Student: The target is a carrier domain-containing protein from Empedobacter, possibly a single domain of it: MTLTDSIGKIITEIKYCYNPENKYGLQEFESFIKIDNDKLIQIPYFPTEEWNESETLKKFELARKVESKLIELILNLKIINYHFKYFENELDEMEKAIIELENGLYITEKNGPFGLTDVDLHSMHTIEFLKLKENIESEFEIKPLIIQ

The starting nanobody, numbered sequentially, is: QVQLQESGGGLVQPGGSLRLSCAASGFTVDRSIVGWFRQAPGKEREFVAASRPRIRTTNYADSVKGRFTISTDNAKNTVYLQMNSLNSGDTAVYYCAALVAQYDSSGNFVRRTYWGQGTQVTVSS

Co-folded model of the target and the binder:
């Protein structure tokens, strides 16, 4: 399944994992998103990203179900678009996409330096997202996967 | 194969200076997030400094701001930590670290963390 195929699909489950082998240095925080009660995705780095299906399923099975008000807000929302950050016209491969959901909600993964602390799902509404795009430095640009 | 090798540690008097180096291989420092952590005896490893060279950003722990400077040399694929005005609280093993975005063996794009073996810095009179 491509990222384009996920547009209009409904988020039905979210789980997190972190790799305990990296607990002292740099914890790999990964969000796993089940759509339409079926397919698994992660928050992508690339417009063209694909995942190894069996490996992604293994990680999802080990991941923790997280109880939070943010997760409750996200469930059963449709995916509207993905937004990718560019630096000097080149994709920023160190940043994951911002997922646009219905009802003007946007979600992404946030990290502190090296992702050790403050790693979490973060949300913003449309006005905050538009301010982010408006205030971004000129070397940066945020572009959608689906152009209207 | 990603590898990080620190050097430049040693014994220094209070108020002195040292420069740590971290030679990197298997990835490009310019396109990663690189940094330094330290661990004093009996304490947890703590963040010191980080850089994302491509976008020219740096970040420092409050305890070292104004005294330490992280930098990189893209031609040598090397990360540096210039440490000035050292005091006994800076005595620790210093570790180079890198957050590298890459494909894993299964073909998934991931961010992976790599550590050096550490270099000892001792500040004593």
């Amino acid at each position: 399944m491509t990222l384009t195929d996920s547009i209009g699909k409904i988020i039905t489950e979210i789980k997190y994992c972190y790799n305990p082998e990296n607990k002292y240095g740099l914890q790999e925080f990964e969000s796993f998103i089940k759509i339409d009660n079926d397919k698994l995705i992660q928050i992508p780095y690339f417009p063209t990203e694909e995942w190894n299906e069996s490996e992604t399923l293994k990680k999802f099975e080990l991941a923790r179900k997280v109880e939070s008000k943010l997760i409750e807000l996200i469930l059963n929302l449709k995916i509207i678009n993905y937004h990718f950050k560019y630096f000097e016209n080149e994709l920023d491969e160190m940043e994951k996409a911002i997922i646009e959901l219905e009802n003007g909600l946007y979600i992404t993964e946030k990290n502190g330096p090296f992702g050790l602390t403050d790693v979490d799902l973060h949300s913003m509404h449309t006005i905050e997202f538009l301010k982010l795009k408006e205030n971004i430095e000129s070397e940066f640009e945020i572009k959608p996967l689906i152009i209207q | 194969q990603v590898q990080l090798q620190e050097s430049g540690g040693g014994l220094v008097q209070p108020g002195g200076s040292l420069r740590l180096s971290c030679a990197a291989s298997g990835f490009t420092v310019d396109r990663s997030i690189v940094g330094w952590f330290r661990q004093a005896p009996g304490k947890e490893r703590e963040f010191v400094a980080a850089s994302r060279p491509r976008i020219r950003t740096t970040n420092y722990a409050d305890s070292v701001k104004g005294r330490f400077t992280i930098s990189t040399d893209n031609a040598k694929n090397t990360v540096y930590l210039q440490m000035n005005s050292l005091n006994s609280g800076d005595t620790a093993v210093y570790y180079c670290a890198a957050l590298v975005a890459q494909y894993d063996s299964s073909g998934n794009f991931v961010r992976r963390t790599y550590w050096g073996q550490g270099t000892q810095v001792t500040v004593s009179s």

Tutor: All structures and shifts in binding here are computed by a model, not measured.

Student: The first round pairs R31L with V110S. In CDR1, Arg31 forms salt bridges with the target's Glu90 and Glu93, while Val110 in CDR3 only grazes its Glu30, Tyr45 and Lys59. What happens?

Tutor: Predicted affinity is lower, so both are dropped. Leu31 just brushes the target's Met94, and Ser110 its Tyr45. Losing a positive charge beside acidic residues is a plausible cause, but the two changes can't be separated.

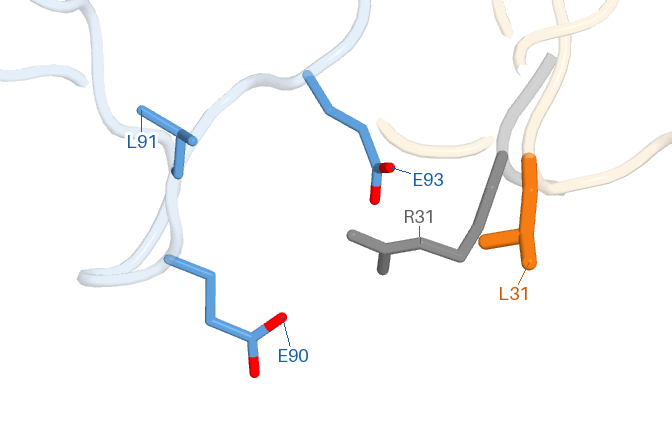
R31L near the target's Glu90 and Glu93, with the old side chain gray, the new one orange and target residues blue. These views use one predicted model apiece and draw its polar contacts as dashes; the discussion ignores those that don't recur across predictions.

Student: What about I33L? This CDR1 isoleucine rests on the target's Met94 and Phe114.

Tutor: The modelled interface improves, and I33L enters the baseline. Leu33 keeps only Phe114, but the binder's Thr113 gains a backbone hydrogen bond to the target's Glu28. Perhaps the differently branched side chain lets its neighbours settle better.

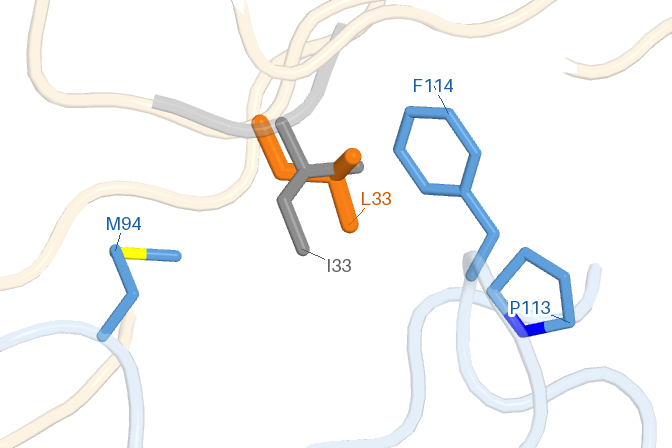
I33L with the target's Met94, Pro113 and Phe114.

Student: Now R54W, in CDR2. Arg54 touches the target's Phe87, hydrogen-bonds to its backbone at Glu90 and Leu91, and pairs with Glu90 and Glu93.

Tutor: It ranks about level, so the baseline stands. Trp54 lies against the target's Phe87, Glu90 and Asp92. Broad ring packing may make up for the lost polar bonds.

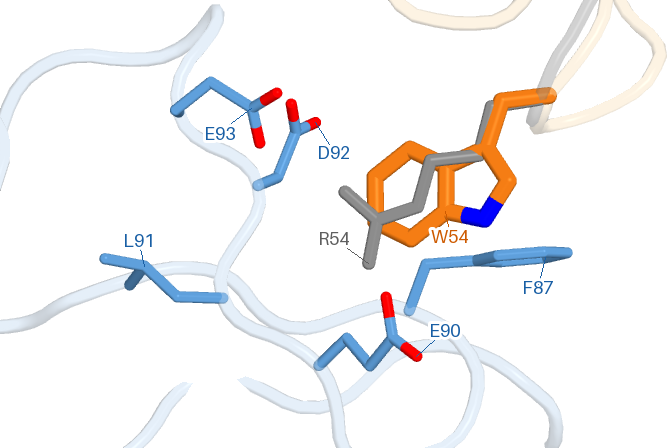
R54W with the target's Phe87, Glu90, Asp92 and Glu93.

Student: And S106K? Ser106 in CDR3 sits against the target's Asn52 and Glu55, with a backbone hydrogen bond to Asn52.

Tutor: That is predicted to diminish binding, and Ser106 stays. Lys106 finds no lasting partner, and the binder's Asn108 loses its bond to the target's Asn52. A long, positive side chain may fit poorly here, even near a glutamate.

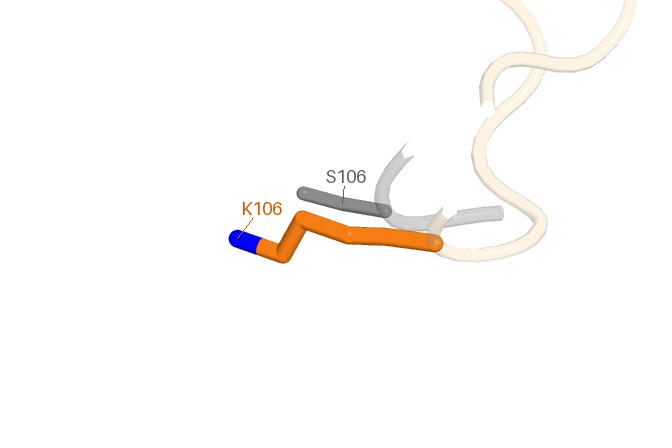
S106K, with the old binder laid onto the new pose and no target residue close enough to draw.

Student: N108M is in the same loop. Asn108 contacts the target's Trp51 and hydrogen-bonds to the backbone of its Asn52.

Tutor: The design is more likely to bind, by the model, and N108M joins the baseline. Met108 reaches a different patch, the target's Phe32, Gln42, Thr56 and Lys59, which probably suits a flexible, nonpolar chain. Nearby, the binder's Asp104 gains a salt bridge to Lys59, and its Phe109 a backbone hydrogen bond to Gln42.

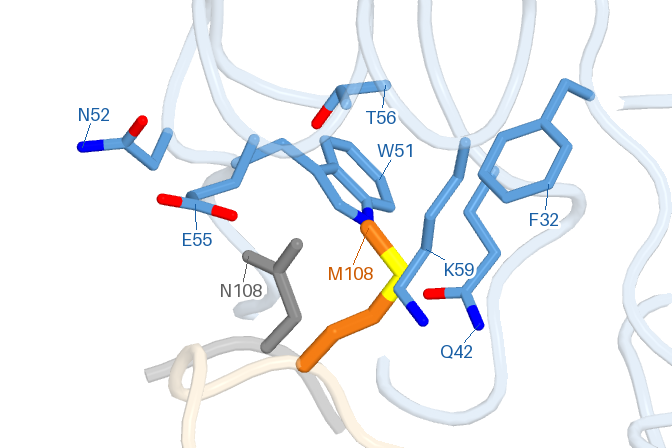
N108M with the target's Phe32, Gln42, Trp51, Asn52, Thr56 and Lys59.

Student: What does S106V do, now that Ser106 touches only the target's Glu55?

Tutor: Predicted affinity hardly moves, and serine is retained. Val106 also leans on Glu55, which suggests that the hydroxyl is dispensable.

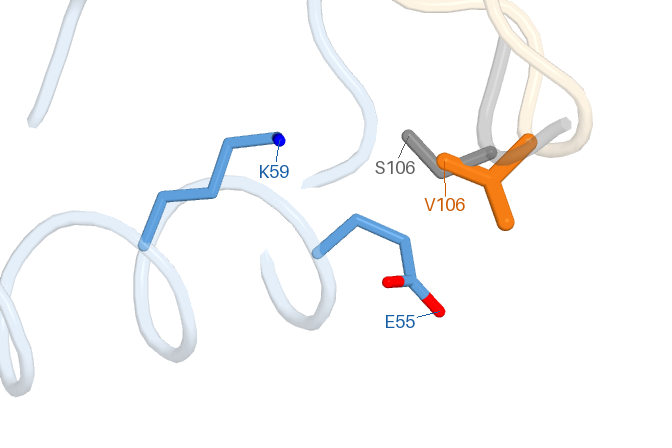
S106V with the target's Glu55 and Lys59.

Student: Next is D104H. Asp104 in CDR3 pairs with the target's Lys59 but lies near the like charge of its Glu28.

Tutor: The modelled interface deteriorates, so Asp104 remains. His104 makes no stable contact with the target. The salt bridge seems to be worth more than any relief from repulsion.

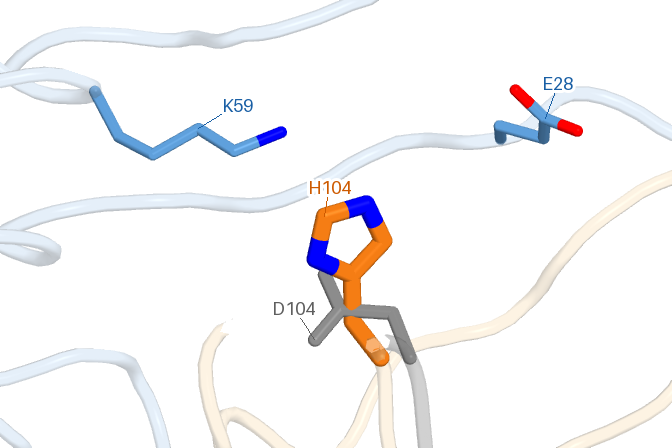
D104H with the target's Glu28 and Lys59.

Student: How about L99I? Leu99 in CDR3 nestles against the target's Phe29 and Met94.

Tutor: The ranking is essentially unchanged, and leucine stays. Ile99 keeps Met94 and trades Phe29 for the target's Phe114, so either shape appears to suit this hydrophobic patch.

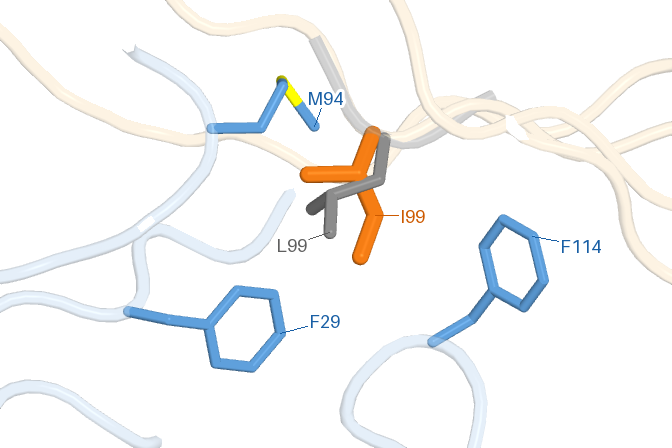
L99I with the target's Phe29, Met94 and Phe114.

Student: Y114F removes a hydroxyl from the binder's Tyr114, a CDR3 residue lying on the target's Leu26.

Tutor: The model sees no real difference, so it isn't adopted. The new phenylalanine has no persistent target contact, implying that the packing on Leu26 contributed little.

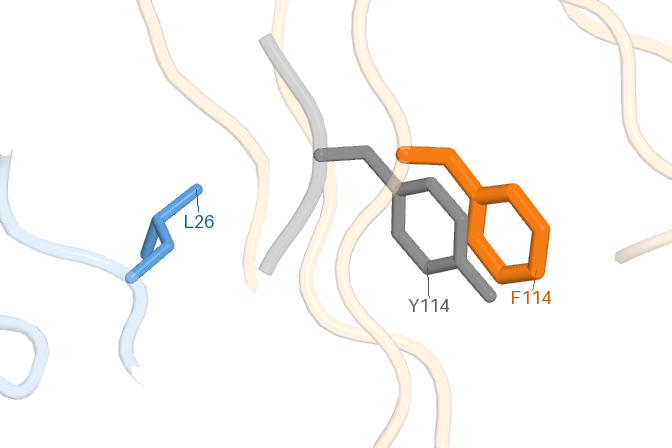
Y114F with the target's Leu26.

Student: And V110A, where Val110 now meets the target's Glu30?

Tutor: Predicted binding holds steady, as does the baseline. Ala110 still reaches Glu30, so valine's extra bulk looks unnecessary.

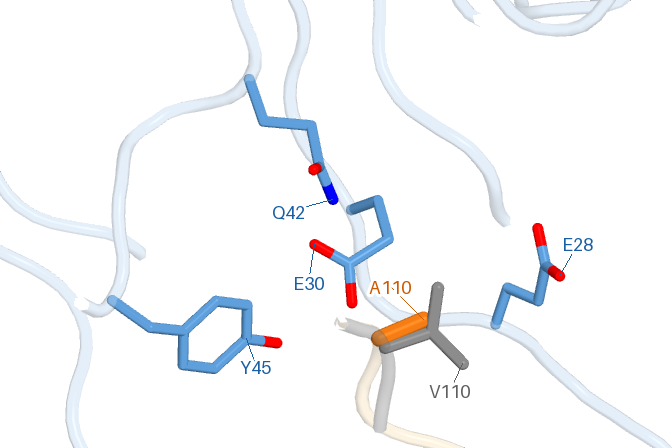
V110A with the target's Glu28, Glu30, Gln42 and Tyr45.

Student: Then R112H. Arg112 in CDR3 touches the target's Leu26 and forms a salt bridge with its Glu28, while sitting near its positive Lys59.

Tutor: It ranks much the same, and arginine is kept. His112 hydrogen-bonds to Glu28. That bond, with less repulsion from Lys59, may offset the lost salt bridge.

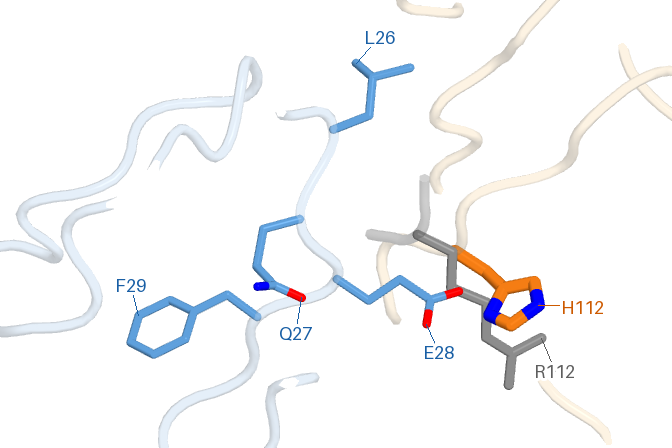
R112H with the target's Leu26 and Glu28.

Student: This round combines R54W with T113A. Arg54 bonds to the target's acidic loop from Glu90 to Glu93. Thr113 in CDR3 contacts the target's Phe29 and Phe114 and shares a backbone hydrogen bond with its Gln27.

Tutor: Together they are predicted to boost binding, and both go into the baseline. Trp54 again covers the target's Phe87, Glu90 and Asp92. Ala113 sits against its Leu26 and Glu28, with a backbone hydrogen bond to Glu28, so a smaller residue may let the loop reseat. R54W alone was neutral on an earlier baseline, but T113A is never tried alone, so the credit stays with the pair.

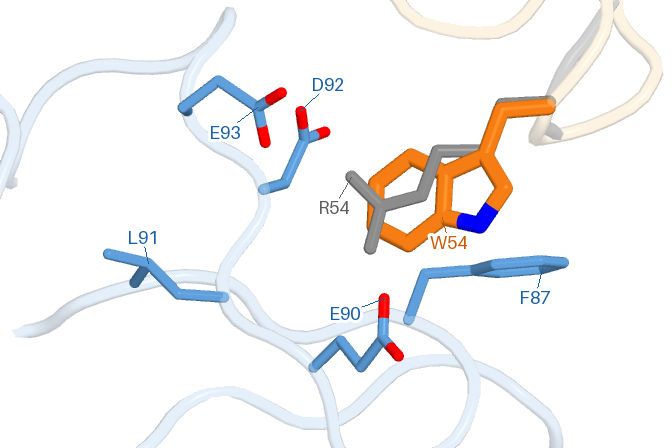
R54W with the target's Phe87, Glu90, Asp92 and Glu93.

Student: What about R111Y? Arg111 in CDR3 packs and hydrogen-bonds with the target's Tyr45 and Met94, makes a backbone bond to its Glu30, and pairs with its Glu109, though its Lys96 is close.

Tutor: The variant is far less likely to bind, by the model, and is discarded. No reliable pose emerges, so new contacts can't be read. Tyrosine presumably cannot reproduce arginine's combination of reach, charge and hydrogen bonding.

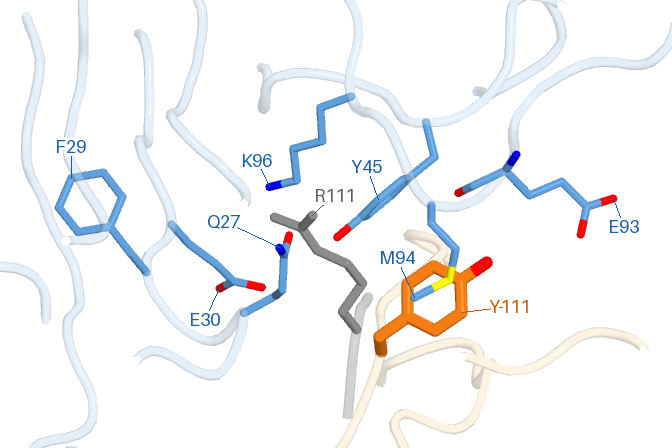
R111Y with the target's Glu30, Tyr45, Met94 and Lys96.

Student: Now A98P with S106D, both in CDR3. Ala98 scarcely reaches the target's Leu26, and Ser106 rests on its Glu55.

Tutor: Predicted affinity is much lower, and neither is kept. Pro98 holds no contact, while Asp106 gains a salt bridge to the target's Lys59. Proline might distort the base of the loop, or aspartate might be repelled by Glu55, but this round can't say which change is responsible.

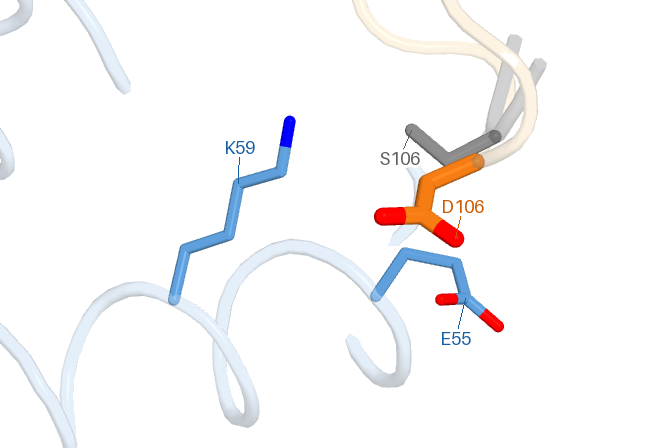
S106D with the target's Glu55 and Lys59.

Student: And F109E? Phe109 in CDR3 lies against the target's Tyr45, Phe46 and Glu93, and its backbone bonds to the target's Gln42.

Tutor: The modelled interface deteriorates sharply, so Phe109 stays. The model cannot place this variant with confidence. The likely trouble is that aromatic packing is lost and a negative charge arrives beside Glu93.

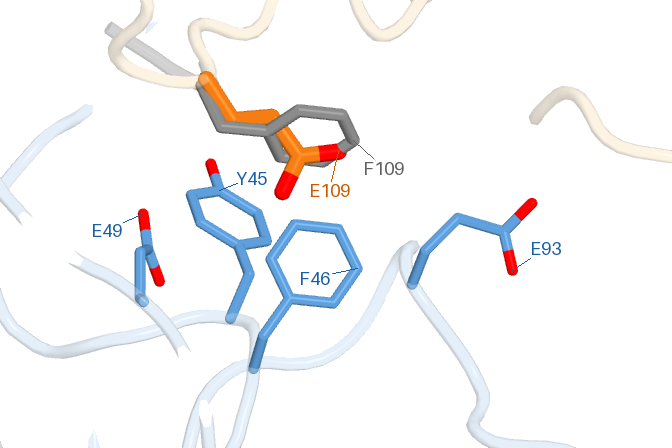
F109E, laid onto the earlier design's pose, with the target's Tyr45, Phe46, Glu49 and Glu93.

Student: Which design is best overall?

Tutor: The one carrying I33L, R54W, N108M and T113A, which ranks far higher than the start and has a confidently predicted interface: QVQLQESGGGLVQPGGSLRLSCAASGFTVDRSLVGWFRQAPGKEREFVAASRPWIRTTNYADSVKGRFTISTDNAKNTVYLQMNSLNSGDTAVYYCAALVAQYDSSGMFVRRAYWGQGTQVTVSS

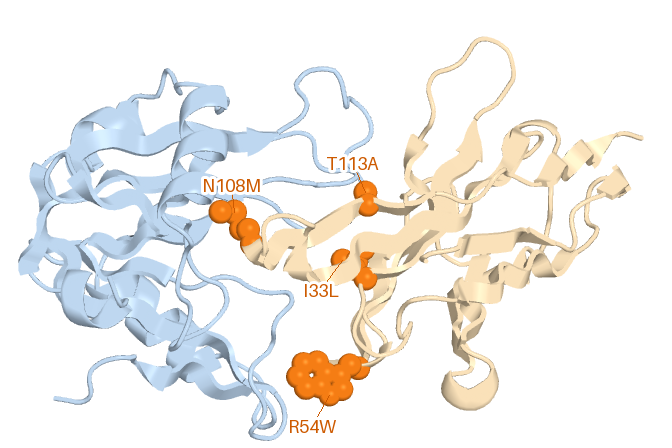
The final complex, with the target pale blue, the binder pale orange and side chains that differ from the start as orange spheres.

Student: So what does this target want from a binder?

Tutor: The predictions favor a CDR3 anchored by aromatic Phe109 on the target's Tyr45 and Phe46, and by Arg111 bonding to its Tyr45, Met94 and Glu109. They also favor flexible, nonpolar Met108 by the target's Phe32 and negative Asp104 facing its Lys59.

Leucines at binder positions 33 and 99 suit the hydrophobic patch around the target's Met94 and Phe114, and Trp54 with Ala113 is favored as a pair. The binder's Arg31, Arg52 and Arg56 complement the acidic stretch from Glu88 to Glu95, though none is tested alone. Binder positions 106 and 110 accept small, uncharged residues, while 99, 112 and 114 tolerate the conservative swaps tried.

By the model, the things to avoid are glutamate at 109, tyrosine at 111, histidine at 104 and lysine at 106, along with the combinations R31L with V110S and A98P with S106D.